Designing a nanobody against a Photobacterium ribonuclease regulator domain

The target is a Regulator of ribonuclease activity B domain-containing protein from Photobacterium, and the sequence here may be just one domain of it. The binding site spans helices, strands and loops, mixing many acidic side chains with hydrophobic patches.

Target sequence: MKFPHDSDGEVLNRLYQDGFEFSLPTTIEFMVDFNSWPPPDKAIYALQSEFGALEFYQPEDDCLGYVLFTISDILSYELVINTQAKASDLAQEFDGVCEAWGVFIDPYTLN

Starting nanobody sequence: QVQLVESGGGLVQTGDSLRLSCAASGRTLSIREMGWFRQAPGKERELVAAIISSGGSTYYADFAKGRFTISRDNAKNMLYLRMSSLKPEDTAVYYCAADRPFRGLVFYNPVKYWGQGTQVTVSS

All structures and outcomes described here are computed predictions, and none comes from an experiment. Residues are numbered sequentially along each chain, not by an antibody scheme, and belong to the nanobody unless marked as the target's. CDR1, CDR2 and CDR3 are the nanobody's variable loops. Each mutant is made from, and compared with, the baseline: the best design so far, initially the starting sequence.

What does F107I do? In CDR3, F107 makes only glancing contact with target G102 and V103.

Prediction: The modelled interaction gets weaker, and the mutant has no reliable placement on the target, so its contacts cannot be read. Isoleucine is also hydrophobic, which suggests that the size or flat shape of the ring matters in this version of the loop.

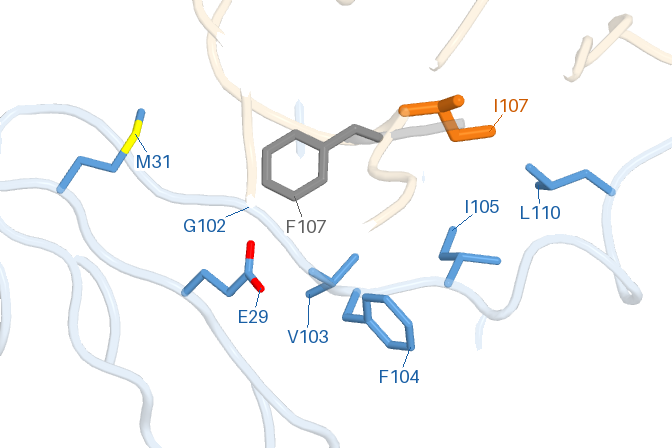
F107I near target G102, V103 and F104, with the old side chain in gray, the new one in orange and target residues in blue. Dashes in these pictures mark polar contacts in a single prediction; the text goes by what most predictions agree on, which may be fewer bonds.

How does S30V+F102P+N109A fare? S30 in CDR1 grazes target D62 and C63. In CDR3, F102 has no consistent partner, and N109 lightly touches target V11, R14, W101 and G102.

Prediction: This mutant weakens the modelled interaction and leaves the binding geometry uncertain. Proline restricts the backbone and might distort CDR3, but its effect cannot be separated from the other two.

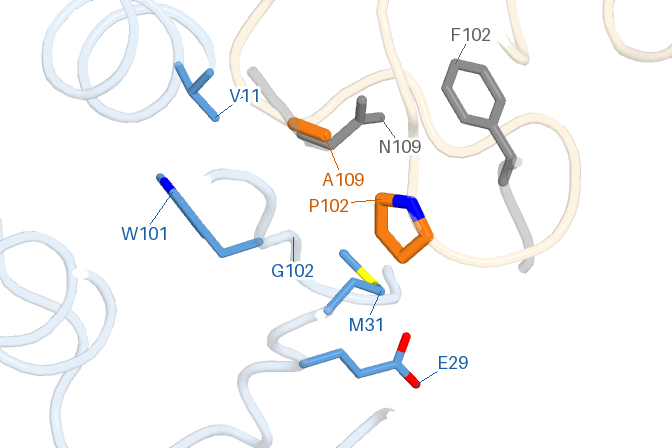
N109A and F102P, with target V11, E29, M31 and W101.

What follows from R32Y+N109T+P110L? R32 in CDR1 forms a salt bridge with target E60. Next to the loosely engaged N109, P110 rests against target S7, V11 and W101.

Prediction: The modelled interaction weakens, with no dependable pose. Tyrosine cannot supply arginine's charge, and leucine lacks proline's compact, rigid ring, so either loss could contribute.

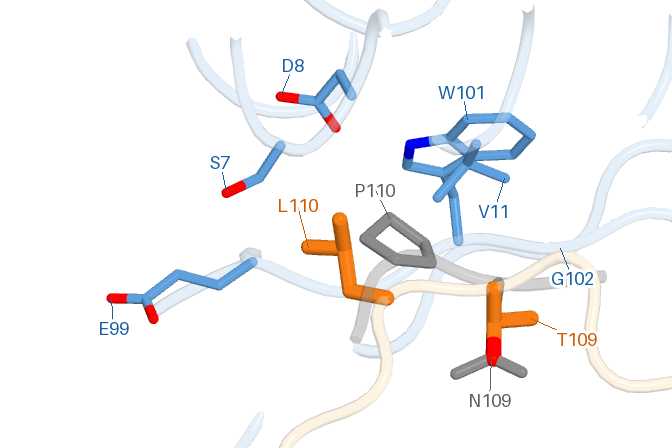
P110L and N109T beside target S7, V11 and W101.

What happens with R100Y+N109L+V111A, all in CDR3? R100 pairs its charge with target D33, N109 skims the surface around target W101, and V111 has no steady contact.

Prediction: The result is a weaker modelled interaction and an unsettled complex. Losing the salt bridge is a plausible cause, though the other substitutions may share the blame.

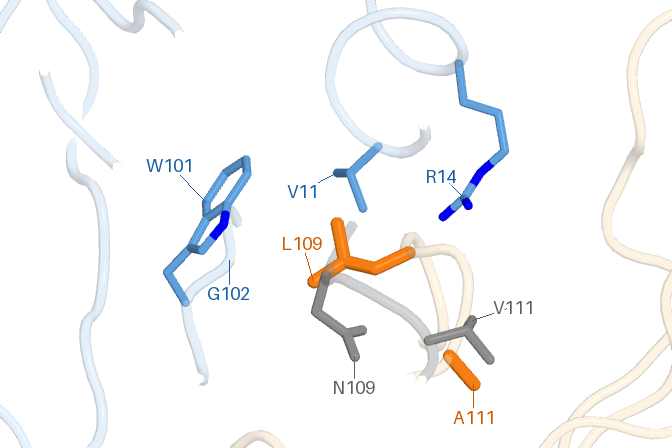
N109L and V111A, with target V11, R14, W101 and G102.

How does the design respond to L29F+R100G+K112R? L29 in CDR1 brushes target D62, while R100 and K112 in CDR3 form salt bridges with target D33 and E99, respectively.

Prediction: The modelled interaction becomes weaker, and no trustworthy arrangement emerges. K112R preserves a positive charge, whereas R100G removes one and loosens the backbone. That makes glycine a suspect, although it is not tested alone.

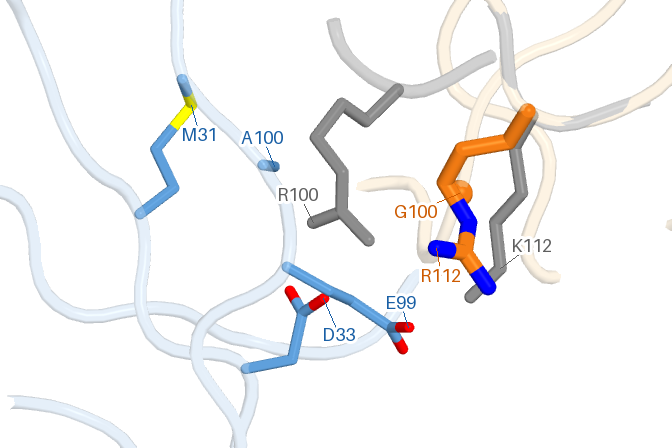
K112R and R100G near target M31, D33 and E99.

What is the effect of L29F+S54T+N109V? L29 just reaches target D62, S54 in CDR2 has no regular contact, and N109 sits lightly against target V11 and W101.

Prediction: Together they weaken the modelled interaction, leaving the nanobody's position in doubt. None of the old residues makes a substantial contact, so the contacts do not explain the result.

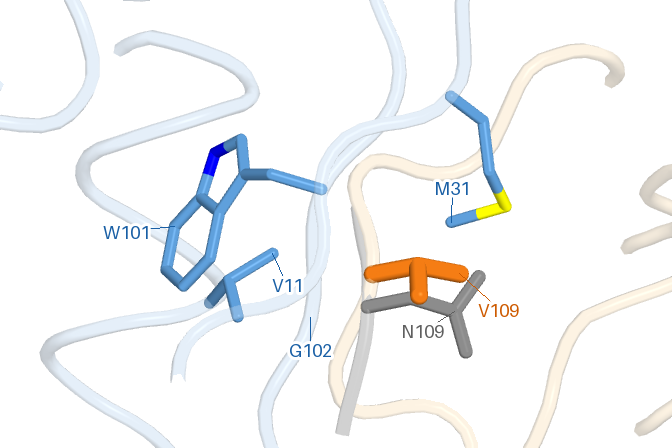
N109V with target V11, M31, W101 and G102.

What comes of R100N+L105D+N109V? Within CDR3, R100 bridges to target D33, L105 grazes target F104, and N109 has its light contacts around target W101.

Prediction: A weaker modelled interaction results, without a reliable pose. The loop loses a positive charge and gains a negative one, which probably suits this acidic surface poorly.

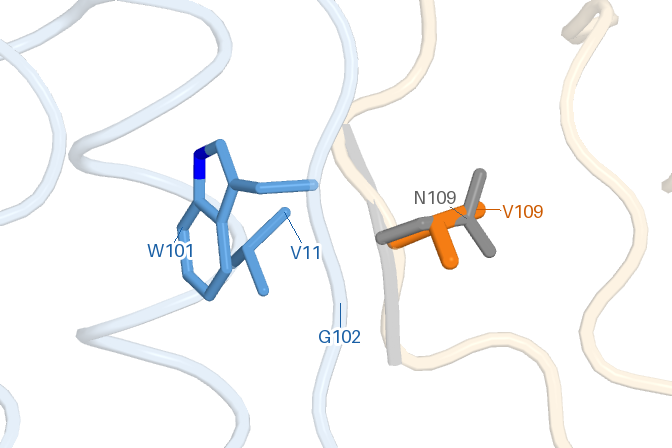
N109V beside target V11, W101 and G102.

What does V111A do by itself? V111 lies in CDR3 between the contact residues P110 and K112, with no steady target partner of its own.

Prediction: The modelled interaction gets weaker, and the placement becomes uncertain. Direct contacts offer no explanation, but valine's bulk may help hold its neighbours in position. This also cautions against blaming the earlier R100Y+N109L+V111A result solely on the salt bridge.

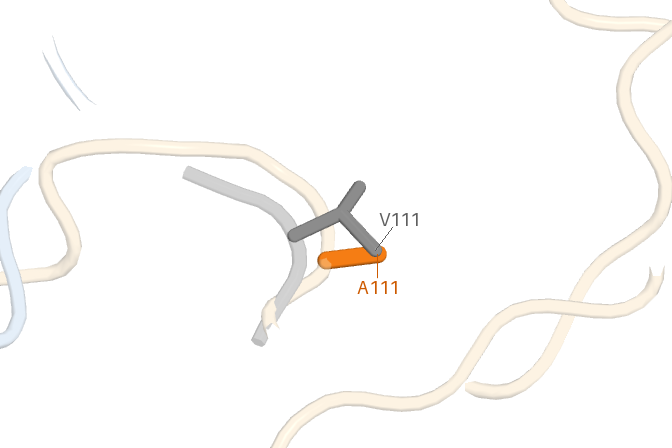
V111A, with no target residue close enough to be drawn.

How does V106Y fare? V106 in CDR3 lies against target P107.

Prediction: The modelled interaction is essentially unchanged, and the starting design remains the baseline. Y106 still meets target P107 and adds a backbone-to-backbone hydrogen bond with target I105. Elsewhere, P101 gains contact with target M31 and R103 with target F104, while framework residue F37 loses its contact with target R14. The gains and the loss may roughly cancel.

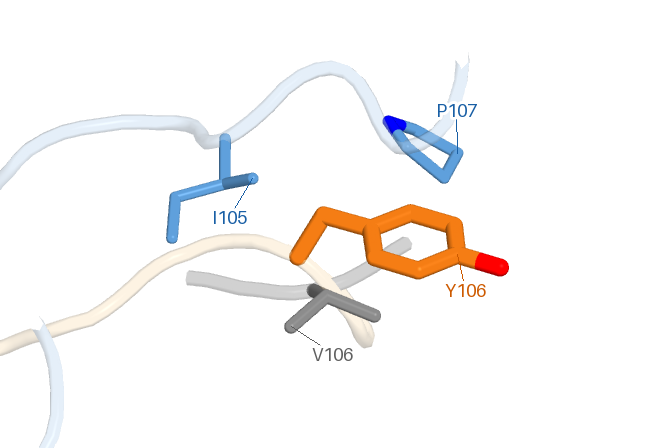
V106Y next to target I105 and P107.

What happens with Y108F? Y108 in CDR3 nestles against target L15, D18, I105 and L110. It also hydrogen bonds to target D18, and its backbone pairs with that of target V103.

Prediction: The substitution makes the modelled interaction weaker, with no convincing pose. Phenylalanine differs only in lacking the hydroxyl, so the hydrogen bond to target D18 is probably an important part of what tyrosine provides.

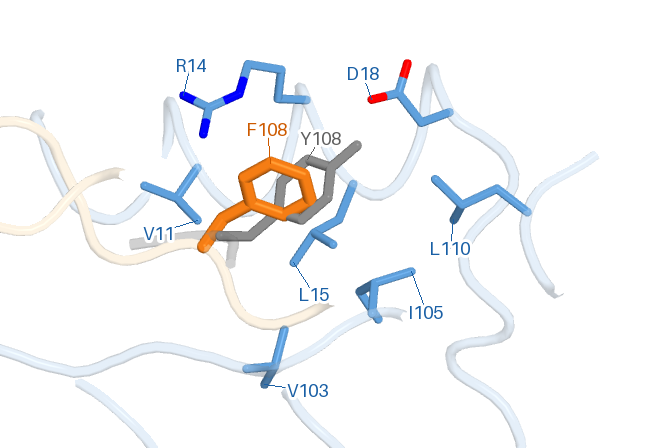
Y108F among target L15, D18, V103, I105 and L110.

What follows from T28M+R100T+Y108R? T28 in CDR1 has no lasting contact, R100 pairs with target D33, and Y108 lies among target L15, D18 and I105.

Prediction: The modelled interaction weakens, and the new contacts cannot be assigned with confidence. Arginine could in principle pair with target D18, but it is probably a poor substitute for a ring among hydrophobic neighbours. Removing the charge at position 100 may add to the cost.

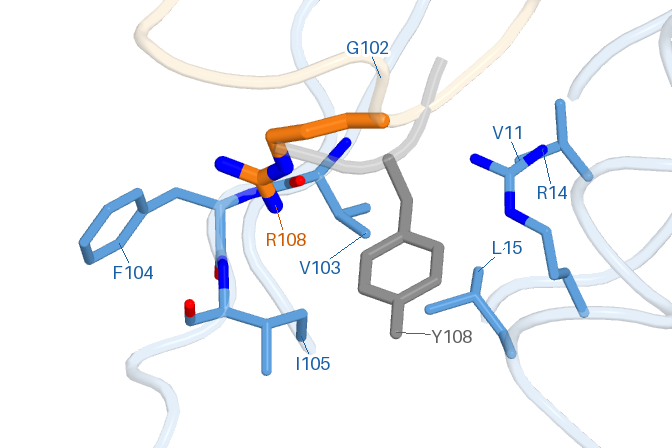
Y108R with target R14, L15, V103 and I105.

What is the effect of R32G+Y108F+N109T? R32 forms the salt bridge to target E60, Y108 hydrogen bonds to target D18, and N109 brushes target V11 and W101.

Prediction: Here the modelled interaction is weaker and the geometry unresolved. Since Y108F is unfavorable alone, this mutant says little about the other two positions.

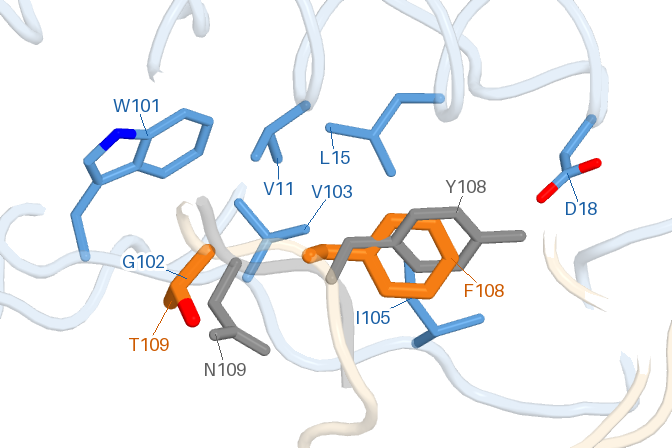
Y108F and N109T near target V11, L15, D18 and W101.

How does the design respond to L29M+R103Y+L105D? R103 in CDR3 makes salt bridges with target E29 and E55 and leans on target L68. L29 and L105 only skim target D62 and F104, respectively.

Prediction: The modelled interaction loses strength, with no dependable placement. Removing arginine from its acidic partners while adding an aspartate nearby may turn attraction into repulsion, though no substitution is isolated.

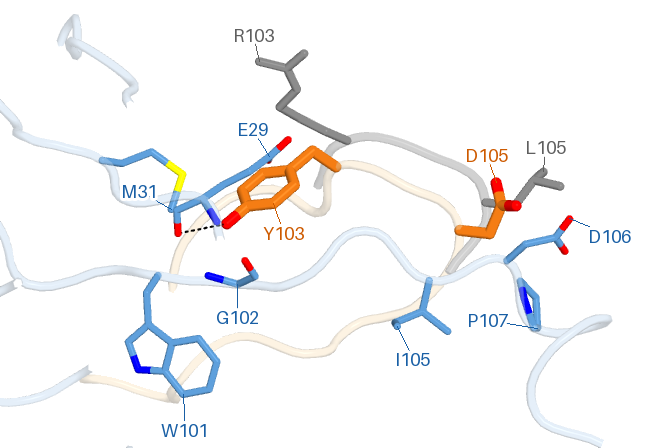
R103Y and L105D, with target E29, M31, D106 and P107.

What does L29H do? L29 in CDR1 has only a marginal contact with target D62.

Prediction: Histidine gives a weaker modelled interaction and an uncertain pose. So slight a contact hardly accounts for this. Leucine may instead support the shape of CDR1 in a way that a more polar ring cannot.

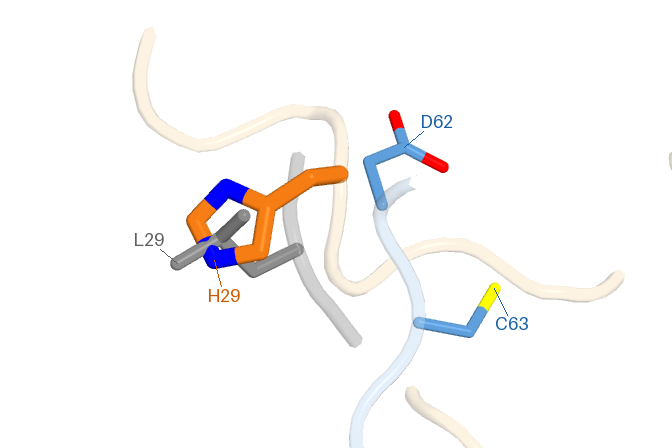
L29H beside target D62 and C63.

What comes of V106Y+F107I+N109A, all in CDR3? V106 rests on target P107, F107 grazes target G102 and V103, and N109 lightly touches target V11, R14, W101 and G102.

Prediction: The modelled interaction gets stronger, and this mutant becomes the baseline, carrying all three substitutions forward. Y106 now hydrogen bonds to target E29 and lies against it and target G102, V103 and F104. I107 takes over the contact with target P107 and makes a backbone hydrogen bond to target R14. A109 keeps the same faint contacts as asparagine.

Positions 106 and 107 have roughly traded partners, which suggests that the loop settles differently and lets tyrosine use both its ring and its hydroxyl. Alone, V106Y is neutral and F107I is unfavorable, while N109A is never tested by itself, so the credit belongs to the combination.

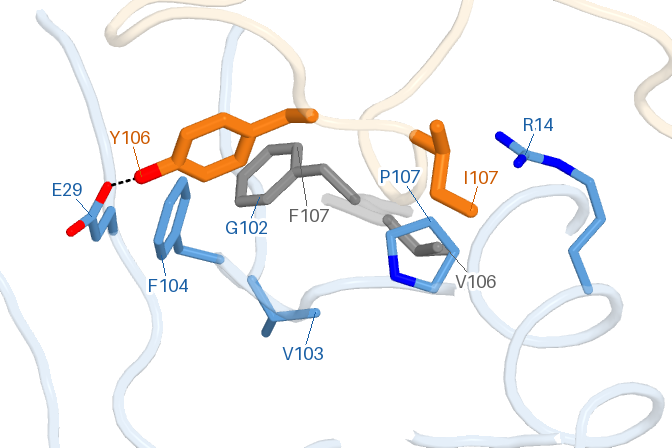
F107I and V106Y among target R14, E29, F104 and P107.

What happens with I52S? I52 sits in CDR2 and has no steady contact with the target.

Prediction: The modelled interaction becomes far stronger, and I52S joins the baseline. S52 has no steady target contact either, but the nanobody shifts its pose. I31 in CDR1 now packs against target E60, D61 and C63, while F102 gives up a contact it had with target M31 in the previous baseline. The benefit appears indirect: a small polar residue in place of a bulky branched one may let the loops seat differently.

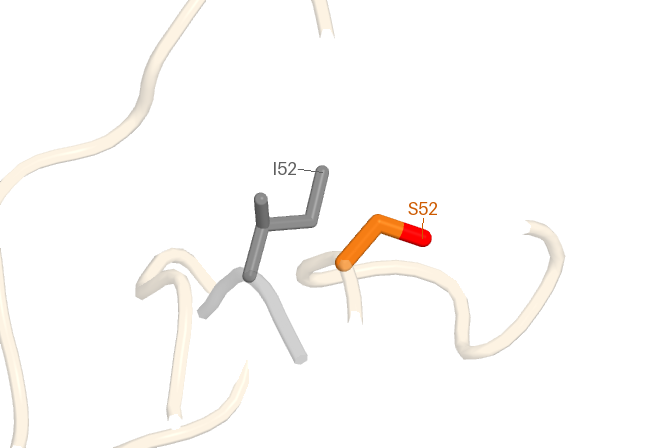
I52S, with no target residue near enough to be shown.

How does Y59W+G104N+L105R fare? Y59 in CDR2 lies against target P107 and target Y108. In CDR3, G104 and L105 both brush target F104.

Prediction: The modelled interaction is far weaker, no reliable pose remains, and the baseline stays as it is. Tryptophan may be too large, asparagine may disturb a turn that needs glycine, or arginine may not suit leucine's surroundings. This mutant cannot distinguish among those explanations.

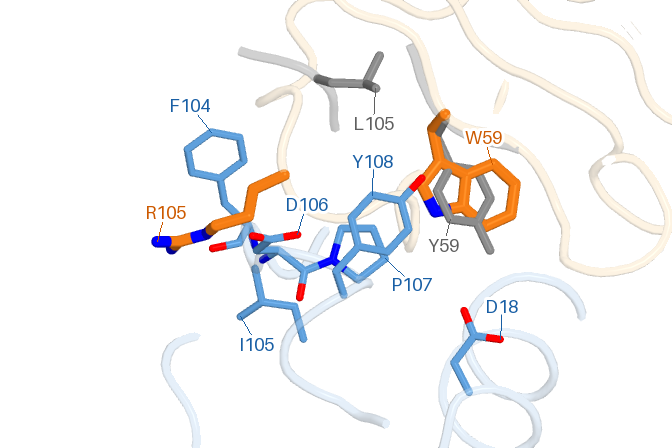
Y59W and L105R near the target's F104, P107 and Y108.

What is the effect of Y108N? In the baseline, Y108 contacts target R14, L15, D18, V103, I105, P107 and L110, keeping its hydrogen bonds to target D18 and the backbone of target V103.

Prediction: The modelled interaction weakens greatly, and the complex is poorly defined. Asparagine can form hydrogen bonds, but it probably lacks the reach and broad surface needed here. Together with Y108F, this suggests that the position needs both ring and hydroxyl.

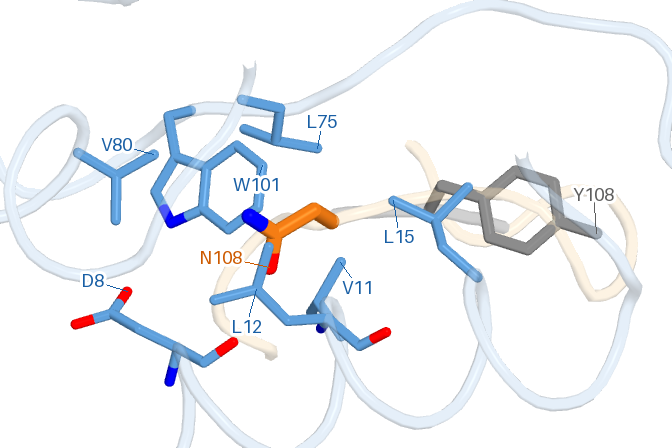
Y108N with target V11, L12, L15 and W101.

What does R103H do? In the baseline, R103 forms a salt bridge with target E29 and rests against target F104.

Prediction: The modelled interaction gets weaker, so arginine stays. H103 hydrogen bonds to target E29 and meets target Y57. New packing appears between K65 and target Y108, R100 and target A100, and F102 and target M31. However, Y106 loses its contact with target M31 and its hydrogen bond to the backbone of target G102. The shorter, mostly neutral histidine probably replaces the salt bridge poorly, and the added contacts do not seem to repay the disturbance at Y106.

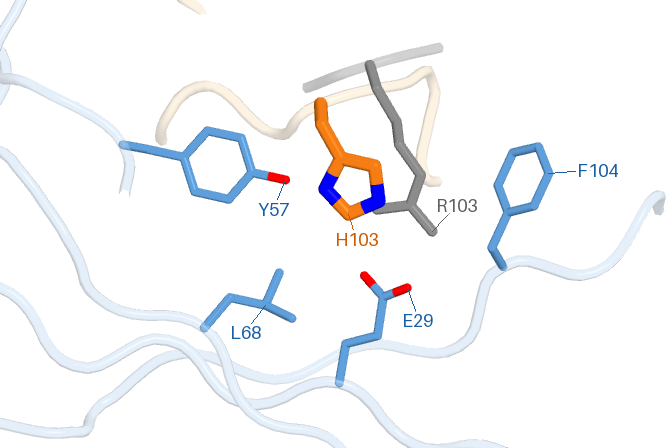
R103H among target E29, Y57, L68 and F104.

The best design overall is I52S+V106Y+F107I+N109A. Its modelled interaction is far stronger than that of the starting nanobody, and its interface is predicted with confidence.

Final sequence: QVQLVESGGGLVQTGDSLRLSCAASGRTLSIREMGWFRQAPGKERELVAAISSSGGSTYYADFAKGRFTISRDNAKNMLYLRMSSLKPEDTAVYYCAADRPFRGLYIYAPVKYWGQGTQVTVSS

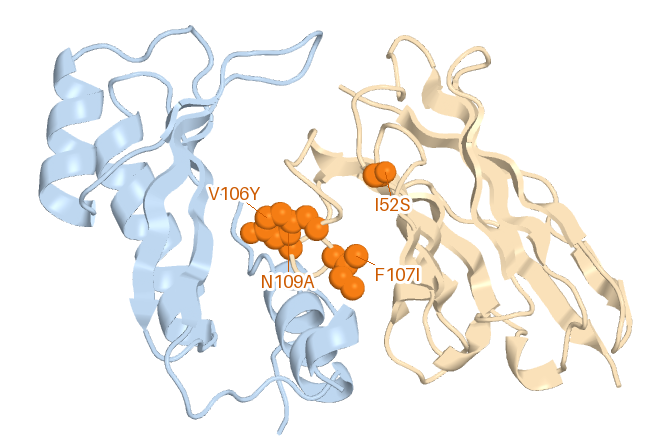
The whole final complex, with the target in pale blue, the nanobody in pale orange and the side chains that differ from the start as orange spheres.

For this target, the predictions favor a CDR3 that lays tyrosines along the target segment running from G102 to L110, each with an acidic hydrogen-bond partner. Y108, paired with target D18, has the clearest support. Y106, paired with target E29, helps in the company of I107 and A109. Compact nonpolar residues extend the interface, with P110 against target V11 and W101 and I31 against the target loop from E60 to C63. Y59 covers target P107, and framework residues F37 and L47 meet target R14.

The predictions also favor positive charges facing the target's acids. In the final design, R103 pairs with target E29, R100 with target D33, R32 with target D62 and R45 with target E10, although only R103 is tested alone. Away from direct contact, they strongly prefer serine to isoleucine at position 52.

The changes to avoid, by these predictions, are removing the ring or hydroxyl of Y108, replacing R103 with histidine and, less certainly, making CDR3 more acidic. Residues with little or no target contact are not automatically free to change either: L29 and V111 are best left as they are.